Student: The target is a DUF2513 domain-containing protein from Negativicutes: MKLDYDLIRSLLLMVEEDTDGYINLSVEYFCDKLRTRNHIQIRYHLKYLLDSHFIEGTYTRDAIMDITPLGRNYLDHIRNDTIWNKTKKKLQPLGTVPLTVISQVAASCISSKLGL

The starting binder is an antibody Fv: VH: QVQLTESGPGLVAPSQSLSITCTVSGFSLTLYHVHWVRQPPGKGLEWLVVISALDQILYNSALKSRLSISKDNSKSQVFLKMNSLQTDDTAMYYCARTLSMNYWGQGTTLTVSS VL: DIELTQSPATLSVTPGDSVSLSCRASQSVGYRLHWYQQKSHESPRLLIKYASILASGIPSRFSGSGSGTDFTLSINSVETEDFGMYFCQQSGHRQKTFGGGTKLEIK

Modelled complex:
Amino acid sequence: MKLDYDLIRSLLLMVEEDTDGYINLSVEYFCDKLRTRNHIQIRYHLKYLLDSHFIEGTYTRDAIMDITPLGRNYLDHIRNDTIWNKTKKKLQPLGTVPLTVISQVAASCISSKLGL
Amino acid sequence: QVQLTESGPGLVAPSQSLSITCTVSGFSLTLYHVHWVRQPPGKGLEWLVVISALDQILYNSALKSRLSISKDNSKSQVFLKMNSLQTDDTAMYYCARTLSMNYWGQGTTLTVSS
Amino acid sequence: DIELTQSPATLSVTPGDSVSLSCRASQSVGYRLHWYQQKSHESPRLLIKYASILASGIPSRFSGSGSGTDFTLSINSVETEDFGMYFCQQSGHRQKTFGGGTKLEIK
Repeated sequence: MKLDYDLIRSLLLMVEEDTDGYINLSVEYFCDKLRTRNHIQIRYHLKYLLDSHFIEGTYTRDAIMDITPLGRNYLDHIRNDTIWNKTKKKLQPLGTVPLTVISQVAASCISSKLGL
Repeated sequence: QVQLTESGPGLVAPSQSLSITCTVSGFSLTLYHVHWVRQPPGKGLEWLVVISALDQILYNSALKSRLSISKDNSKSQVFLKMNSLQTDDTAMYYCARTLSMNYWGQGTTLTVSS
Repeated sequence: DIELTQSPATLSVTPGDSVSLSCRASQSVGYRLHWYQQKSHESPRLLIKYASILASGIPSRFSGSGSGTDFTLSINSVETEDFGMYFCQQSGHRQKTFGGGTKLEIK
């Protein structure tokens, strides 16, 4: 399944907002909140974020605990809607790219908005 | 419509036990956490306990020996019990779905008096 | 337990004034600090979540800032409906705690 970068951003925002690092959310919680998305797609992307160590939790317990420092670092580049939309426009000609490239392009967009 | 409603005995004698119920609607207890919070008359808010969607429980450490919480997902109810009541347990008791959504019950008053 | 110290205890203002309310944590709570309004005889109402995120249905004259130990709730141009109690609450540790509150009252 291809990665949906908008879904990744939405999931990271939800994990950051809705967890406290001590009380877990179920995968079903994310499926209920993102009703316009396919449940298989949501589960696939949560697995990707867990495997990438962007979030903490377990598959076998269907439990999401927290966003990691790595996940937060990525999210901090792209959380602003204006920056995210500019970043997506710059990446459109390149197609699929690693998340590290996305954050590098977003950093450039942030610098440009600040006049740097 | 997300709604939380507390129900309890109103008046209880010292040394007795409190049992209060939070009945929820518009969401599933299998998806969301529920907190209990109390407020003594004219005073601030005190967090008591949370029960998670996944049945994790965290108690206020100062009250842990007197508190127990449980829930019935099929009835959409959360139950709080507090033992060995004293007059300073007199308060409004709220259940809430907090941290990501703005939903509190209206509260139920408990008076501990002989 | 993390102690949250709110200051001032009471703030008397005229409608139209802009104000700032302080919440200081005894240890870092990161960004996991929330602000509530409570009017007389009402349940608390969430205003700001995670230090700076405006809750759904809250007017844009409310804003929050800070991280770690020092947090601020700001109200631009106070309206008569804004008078009441304001509480901060942290969720960055296992023991959830509230501040003692700030009373915002008409001068």

Where does it sit?

Tutor: The site includes the target's acidic stretch E16 to D20, the loop running on through Y22 and I23 to S26, helix residues Y29, D32, K33, R72 and R79, and D66 on a strand. Binder residues are marked HC or LC, for heavy or light chain, and unmarked residues are the target's. Numbering is sequential along each chain. All structures and binding outcomes here are computed, not measured.

Student: What happens with HC L54→W and LC R32→V? HC L54 lies against N24 and A63. LC R32 contacts D20, hydrogen-bonds to the T19 backbone and forms a salt bridge with D66, close to the like-charged R72.

Tutor: Predicted binding is reduced, with no reliable pose. Valine cannot keep the salt bridge and tryptophan may be too bulky, but either edit could be responsible.

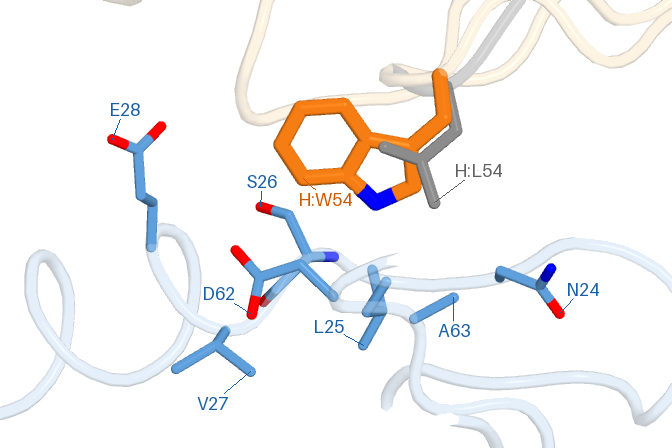
HC L54→W, laid onto the earlier pose near N24 and A63, with the old side chain gray, the new one orange and target residues blue. Here and below, any dashes link polar atoms that lie close in one sampled model; some don't hold up in repeat predictions, and the text doesn't count them.

Student: And HC Y32→L with LC Y31→E? HC Y32 rests on Y29, while LC Y31 touches E16 and hydrogen-bonds to R72.

Tutor: The pair is predicted to diminish binding, and the new contacts are uncertain. Two aromatic rings are lost, and the glutamate may be repelled by E16.

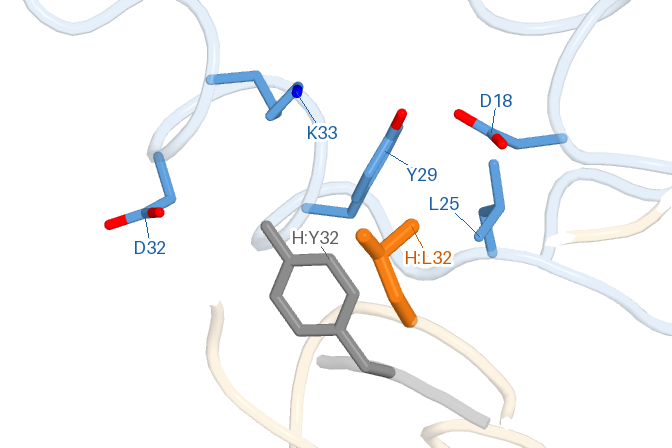
HC Y32→L, with Y29, D32 and K33.

Student: How about HC H33→Q, which replaces a contact with I23, and LC R32→E at the bridge to D66?

Tutor: Predicted binding is reduced, and no dependable pose emerges. A negative charge facing D20 and D66 is a plausible cause, though losing the histidine may matter too.

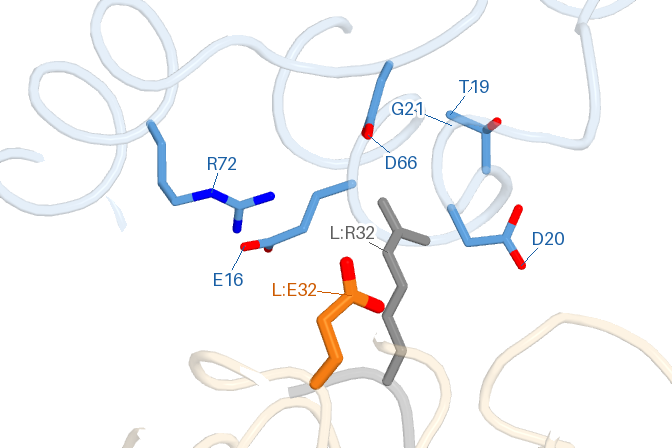
LC R32→E, with D20, D66 and R72.

Student: Take HC Y32→W, beside Y29, with HC Q56→Y. That glutamine hydrogen-bonds to N24 and to the backbones of Y22 and N24.

Tutor: This design is predicted to diminish binding and cannot be placed with confidence. Tyrosine probably cannot reproduce the amide's hydrogen bonds, but the tryptophan's share is unknown.

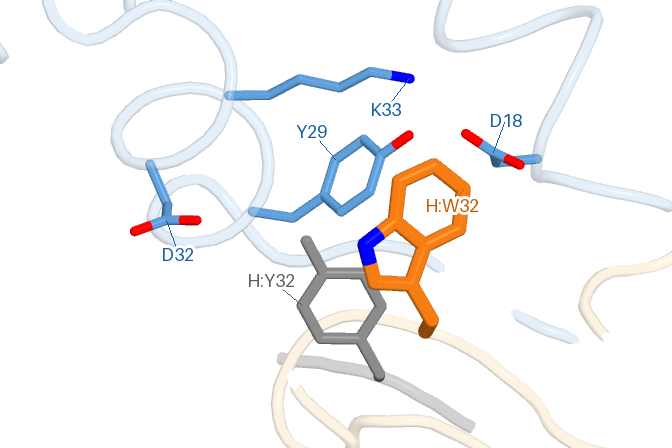
HC Y32→W, with Y29, D32 and K33.

Student: What of HC H33→N and HC S52→F? The histidine leans on I23, which the serine only grazes.

Tutor: Here predicted binding is reduced, with the pose unresolved. Phenylalanine might crowd the loop, while asparagine offers I23 less surface.

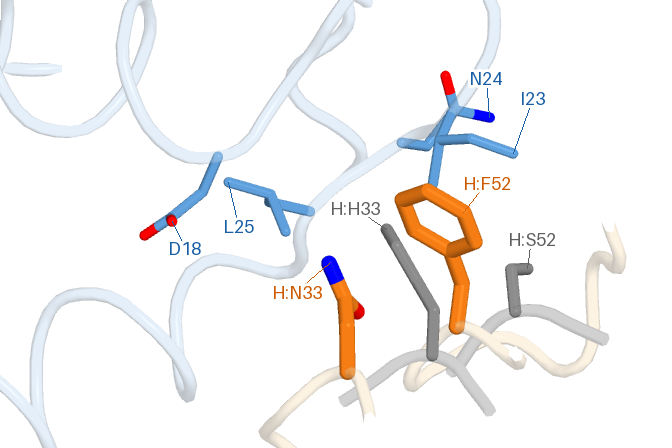
HC H33→N and HC S52→F, with I23, N24 and L25.

Student: Suppose we make HC S100→Y, where there is no consistent contact, and LC R32→W, at the D66 bridge.

Tutor: Together they are predicted to diminish binding. No trustworthy pose shows why, though they add two large rings and remove a positive charge near an acidic surface.

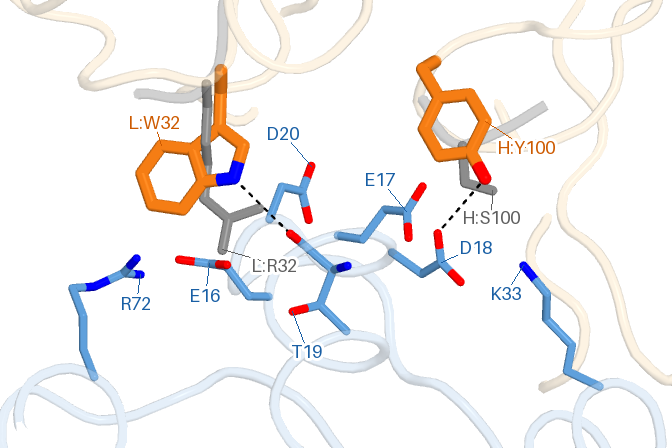
LC R32→W and HC S100→Y, with E16 through D20 and R72.

Student: What does HC H33→N do alone, at that I23 contact?

Tutor: Predicted binding is reduced by this edit alone, again leaving the pose uncertain. The histidine ring probably fits against I23 in a way a small amide cannot. The starting binder is still the current lead.

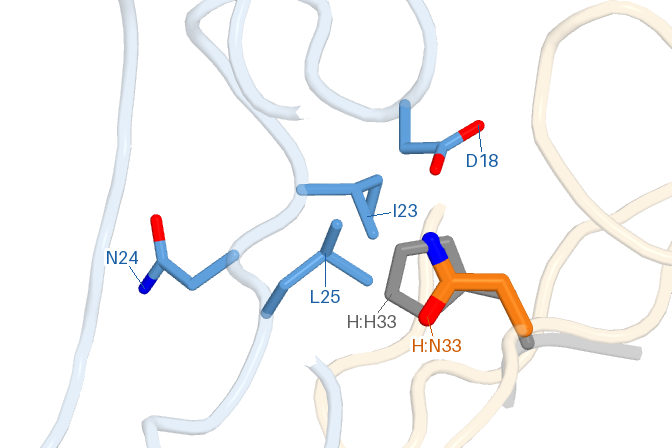
HC H33→N, with D18, I23 and L25.

Student: And HC T98→S with LC L54→R? Neither old residue touches the target consistently.

Tutor: Predicted binding is improved, and this becomes the current lead. HC S98 just brushes D18, and LC R54 makes no lasting contact, so the contacts explain little and neither edit can take the credit.

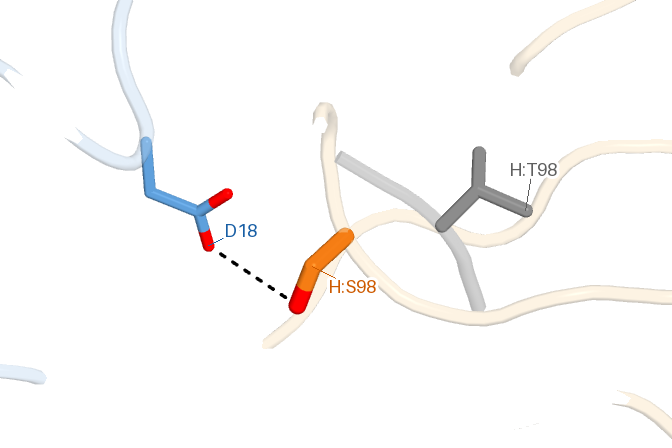
HC T98→S, with D18.

Student: On that background, what about LC S91→N? The serine is at the edge of contact with D20.

Tutor: It is predicted to boost binding and is carried forward. The asparagine also only skims D20, so no new interaction accounts for the gain.

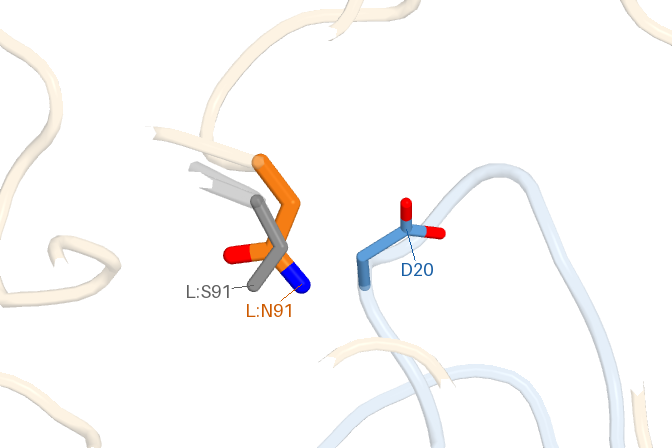
LC S91→N, with D20.

Student: Then LC R32→K? In the current lead, the arginine lies against D20 and pairs with D66, still near R72.

Tutor: Predicted binding is greatly improved, making this the current lead. LC K32 keeps the D66 bridge, hydrogen-bonds to the D20 backbone and no longer sits close to R72. Elsewhere, HC H33 gains D18, and HC L31 trades E28 for K33 and a backbone hydrogen bond to Y29. HC Y32 leaves Y29 and HC L54 leaves N24. In this background, lysine may keep the attraction with less repulsion and let the interface resettle.

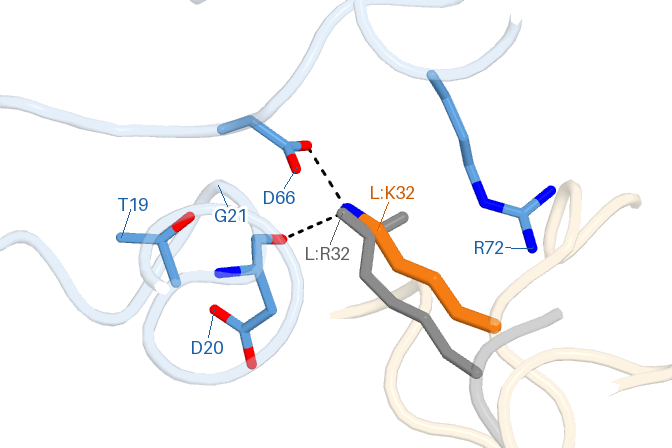
LC R32→K, with D20, D66 and R72.

Student: What about HC S98→L and LC I53→T? The serine now grazes E17, and the isoleucine rests against R79.

Tutor: They are predicted to diminish binding sharply. HC L98 merely brushes Y29, LC T53 loses R79, and HC L31 slips from Y29 and K33 back toward E28. Either added bulk or lost packing could shift the binder.

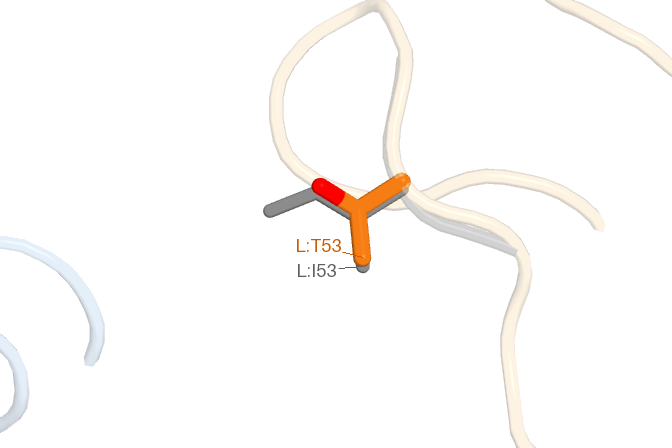
LC I53→T, with the old binder laid onto the new pose and no target residue near enough to draw.

Student: And LC K49→N with LC H93→M? The lysine, a framework residue, forms a salt bridge with E17, and the histidine skims Y22.

Tutor: Predicted binding is greatly reduced. LC N49 hardly reaches E17, while LC M93 skims Y22 as before. HC L31 loses K33 and HC H33 loses D18. The missing salt bridge is the likelier cause, though it is not tested alone.

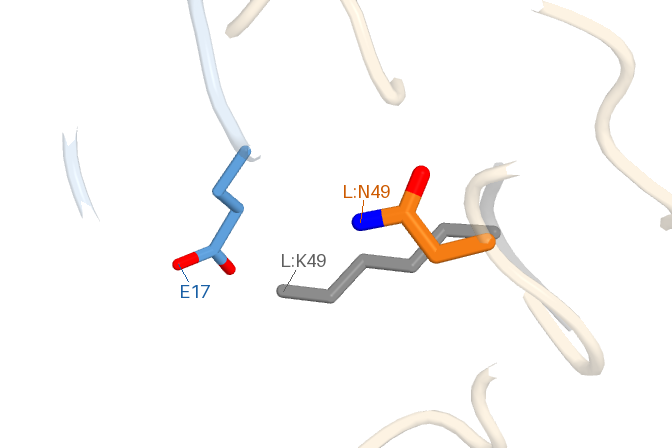
LC K49→N near E17, with the old binder laid onto the new pose.

Student: How do LC K32→R and LC K96→R fare? These lysines pair with D66 and D20, respectively.

Tutor: Predicted binding is essentially unchanged, so the current lead stays. Both salt bridges survive, and LC R32 hydrogen-bonds to the E16 and T19 backbones without crowding R72. Lysine's earlier advantage therefore seems to depend on its surroundings.

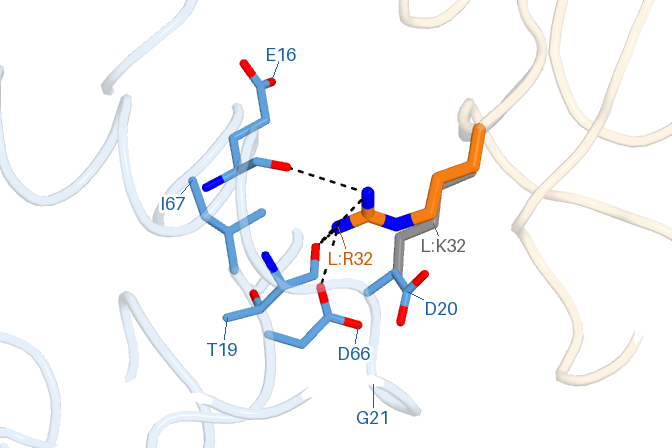
LC K32→R, with E16, T19, D20 and D66.

Student: Consider HC L54→E and HC L99→N. The first leucine now touches L25, S26 and Y29, and the second lies along D18, T19 and D20.

Tutor: This design is predicted to boost binding and becomes the current lead. HC E54 keeps L25 and hydrogen-bonds to the side chain and backbone of S26. HC N99 hydrogen-bonds with E17, including its backbone, and the HC L31 backbone gains a bond to K33. Both edits probably answer polar groups that a leucine side chain cannot, but their shares are unknown.

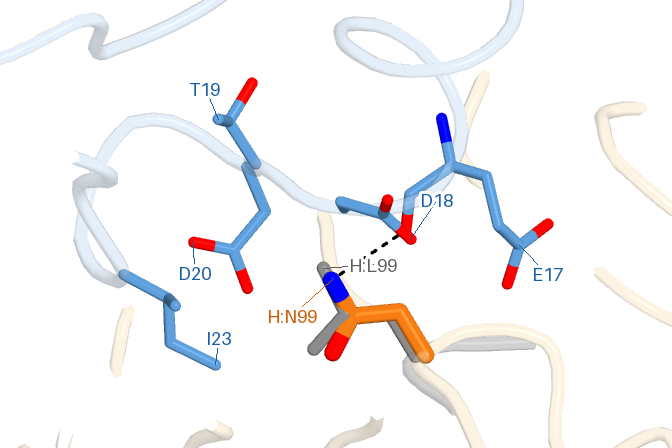
HC L99→N, with E17 through D20 and I23.

Student: What about HC Y32→K and HC S98→G? The tyrosine now lies against K33, and the serine grazes E17.

Tutor: Predicted binding is reduced. HC K32 forms a salt bridge with D18 but sits near the positive K33, and HC G98 still grazes E17. Backbone hydrogen bonds from HC L31 to K33 and HC S100 to E17 disappear. Repulsion, the lost ring or a floppier loop may outweigh the new bridge.

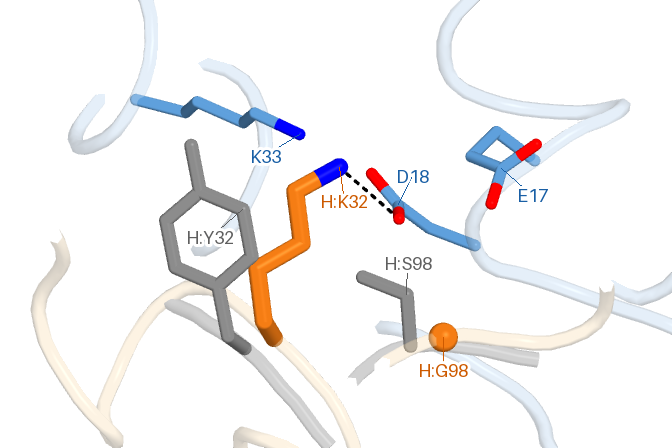
HC Y32→K and HC S98→G, with E17, D18 and K33.

Student: And HC A53→V with LC K32→N? The alanine sits against Y29, and the lysine holds D66 and the D20 backbone.

Tutor: The pair is predicted to diminish binding severely. HC V53 still meets Y29, but LC N32 has no stable contact, and the hydrogen bonds from HC L31 to K33 and HC Q56 to Y22 vanish. Losing the charge is the likely cause, although valine may contribute.

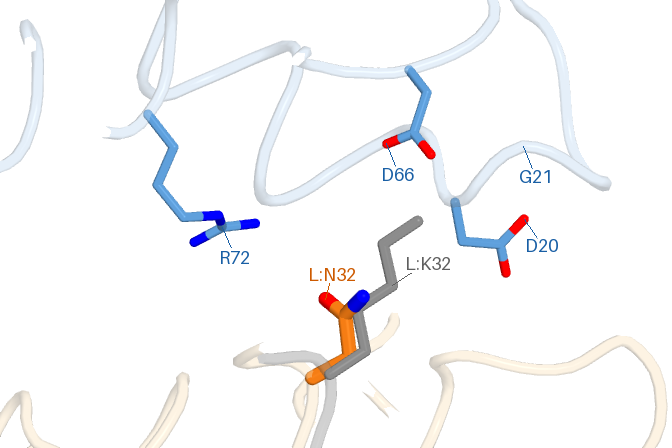
LC K32→N, with D20, D66 and R72.

Student: What happens with HC A53→K, again at Y29, and HC S100→G? That serine now hydrogen-bonds to E17 through both backbone and side chain.

Tutor: Predicted binding is greatly reduced, and no credible pose remains. Lysine may not fit beside Y29, and glycine removes the hydroxyl that bonds to E17.

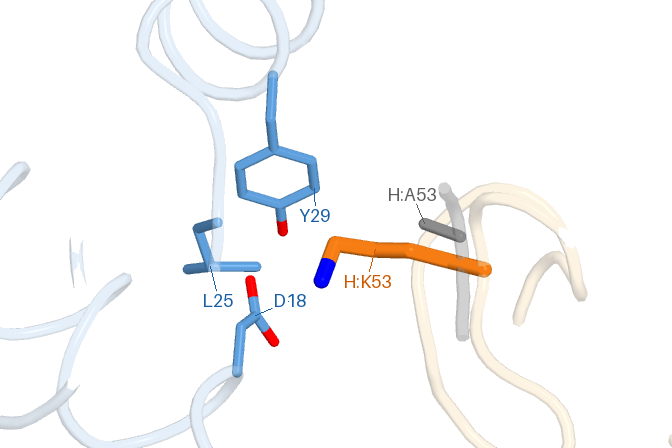
HC A53→K, with D18, L25 and Y29.

Student: Which design is best overall?

Tutor: The one carrying HC L54→E, HC T98→S, HC L99→N, LC R32→K, LC L54→R and LC S91→N. Its predicted binding is greatly improved over the start, and its modelled interface is confident.

Its sequence is: VH: QVQLTESGPGLVAPSQSLSITCTVSGFSLTLYHVHWVRQPPGKGLEWLVVISAEDQILYNSALKSRLSISKDNSKSQVFLKMNSLQTDDTAMYYCARSNSMNYWGQGTTLTVSS VL: DIELTQSPATLSVTPGDSVSLSCRASQSVGYKLHWYQQKSHESPRLLIKYASIRASGIPSRFSGSGSGTDFTLSINSVETEDFGMYFCQQNGHRQKTFGGGTKLEIK

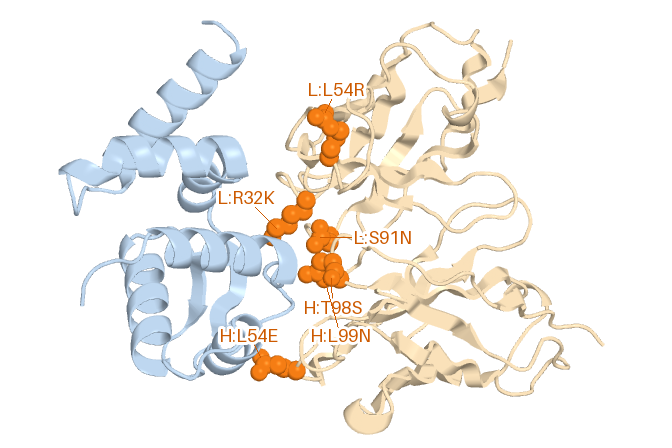
The final complex, with the target pale blue, the binder pale orange and side chains that differ from the start as orange spheres.

Student: So what does this target want from a binder?

Tutor: The predictions favor positive side chains facing its acids: LC K32 at D66, LC K49 at E17 and LC K96 at D20. Arginine can serve at LC 32 and LC 96 when both carry it. They also favor hydrogen-bonding groups, with HC N99 and HC S100 at E17, HC E54 at S26, and HC Q56 along the Y22 and N24 backbone.

Close packing completes the modelled interface. HC H33, HC V50 and HC L58 surround I23, HC L31 and HC Y32 meet K33, and the small HC A53 faces Y29. LC Y31, LC Y50 and LC I53 cover R72, E16 and E17, and R79, respectively.

The predictions argue against asparagine at HC 33. With less certainty, since these edits come in pairs, they also disfavor neutral or acidic residues at LC 32, losing the charge at LC 49, a positive charge beside K33, replacing the tyrosines at HC 32 and LC 31, and extra bulk at HC 52, HC 53 or HC 98.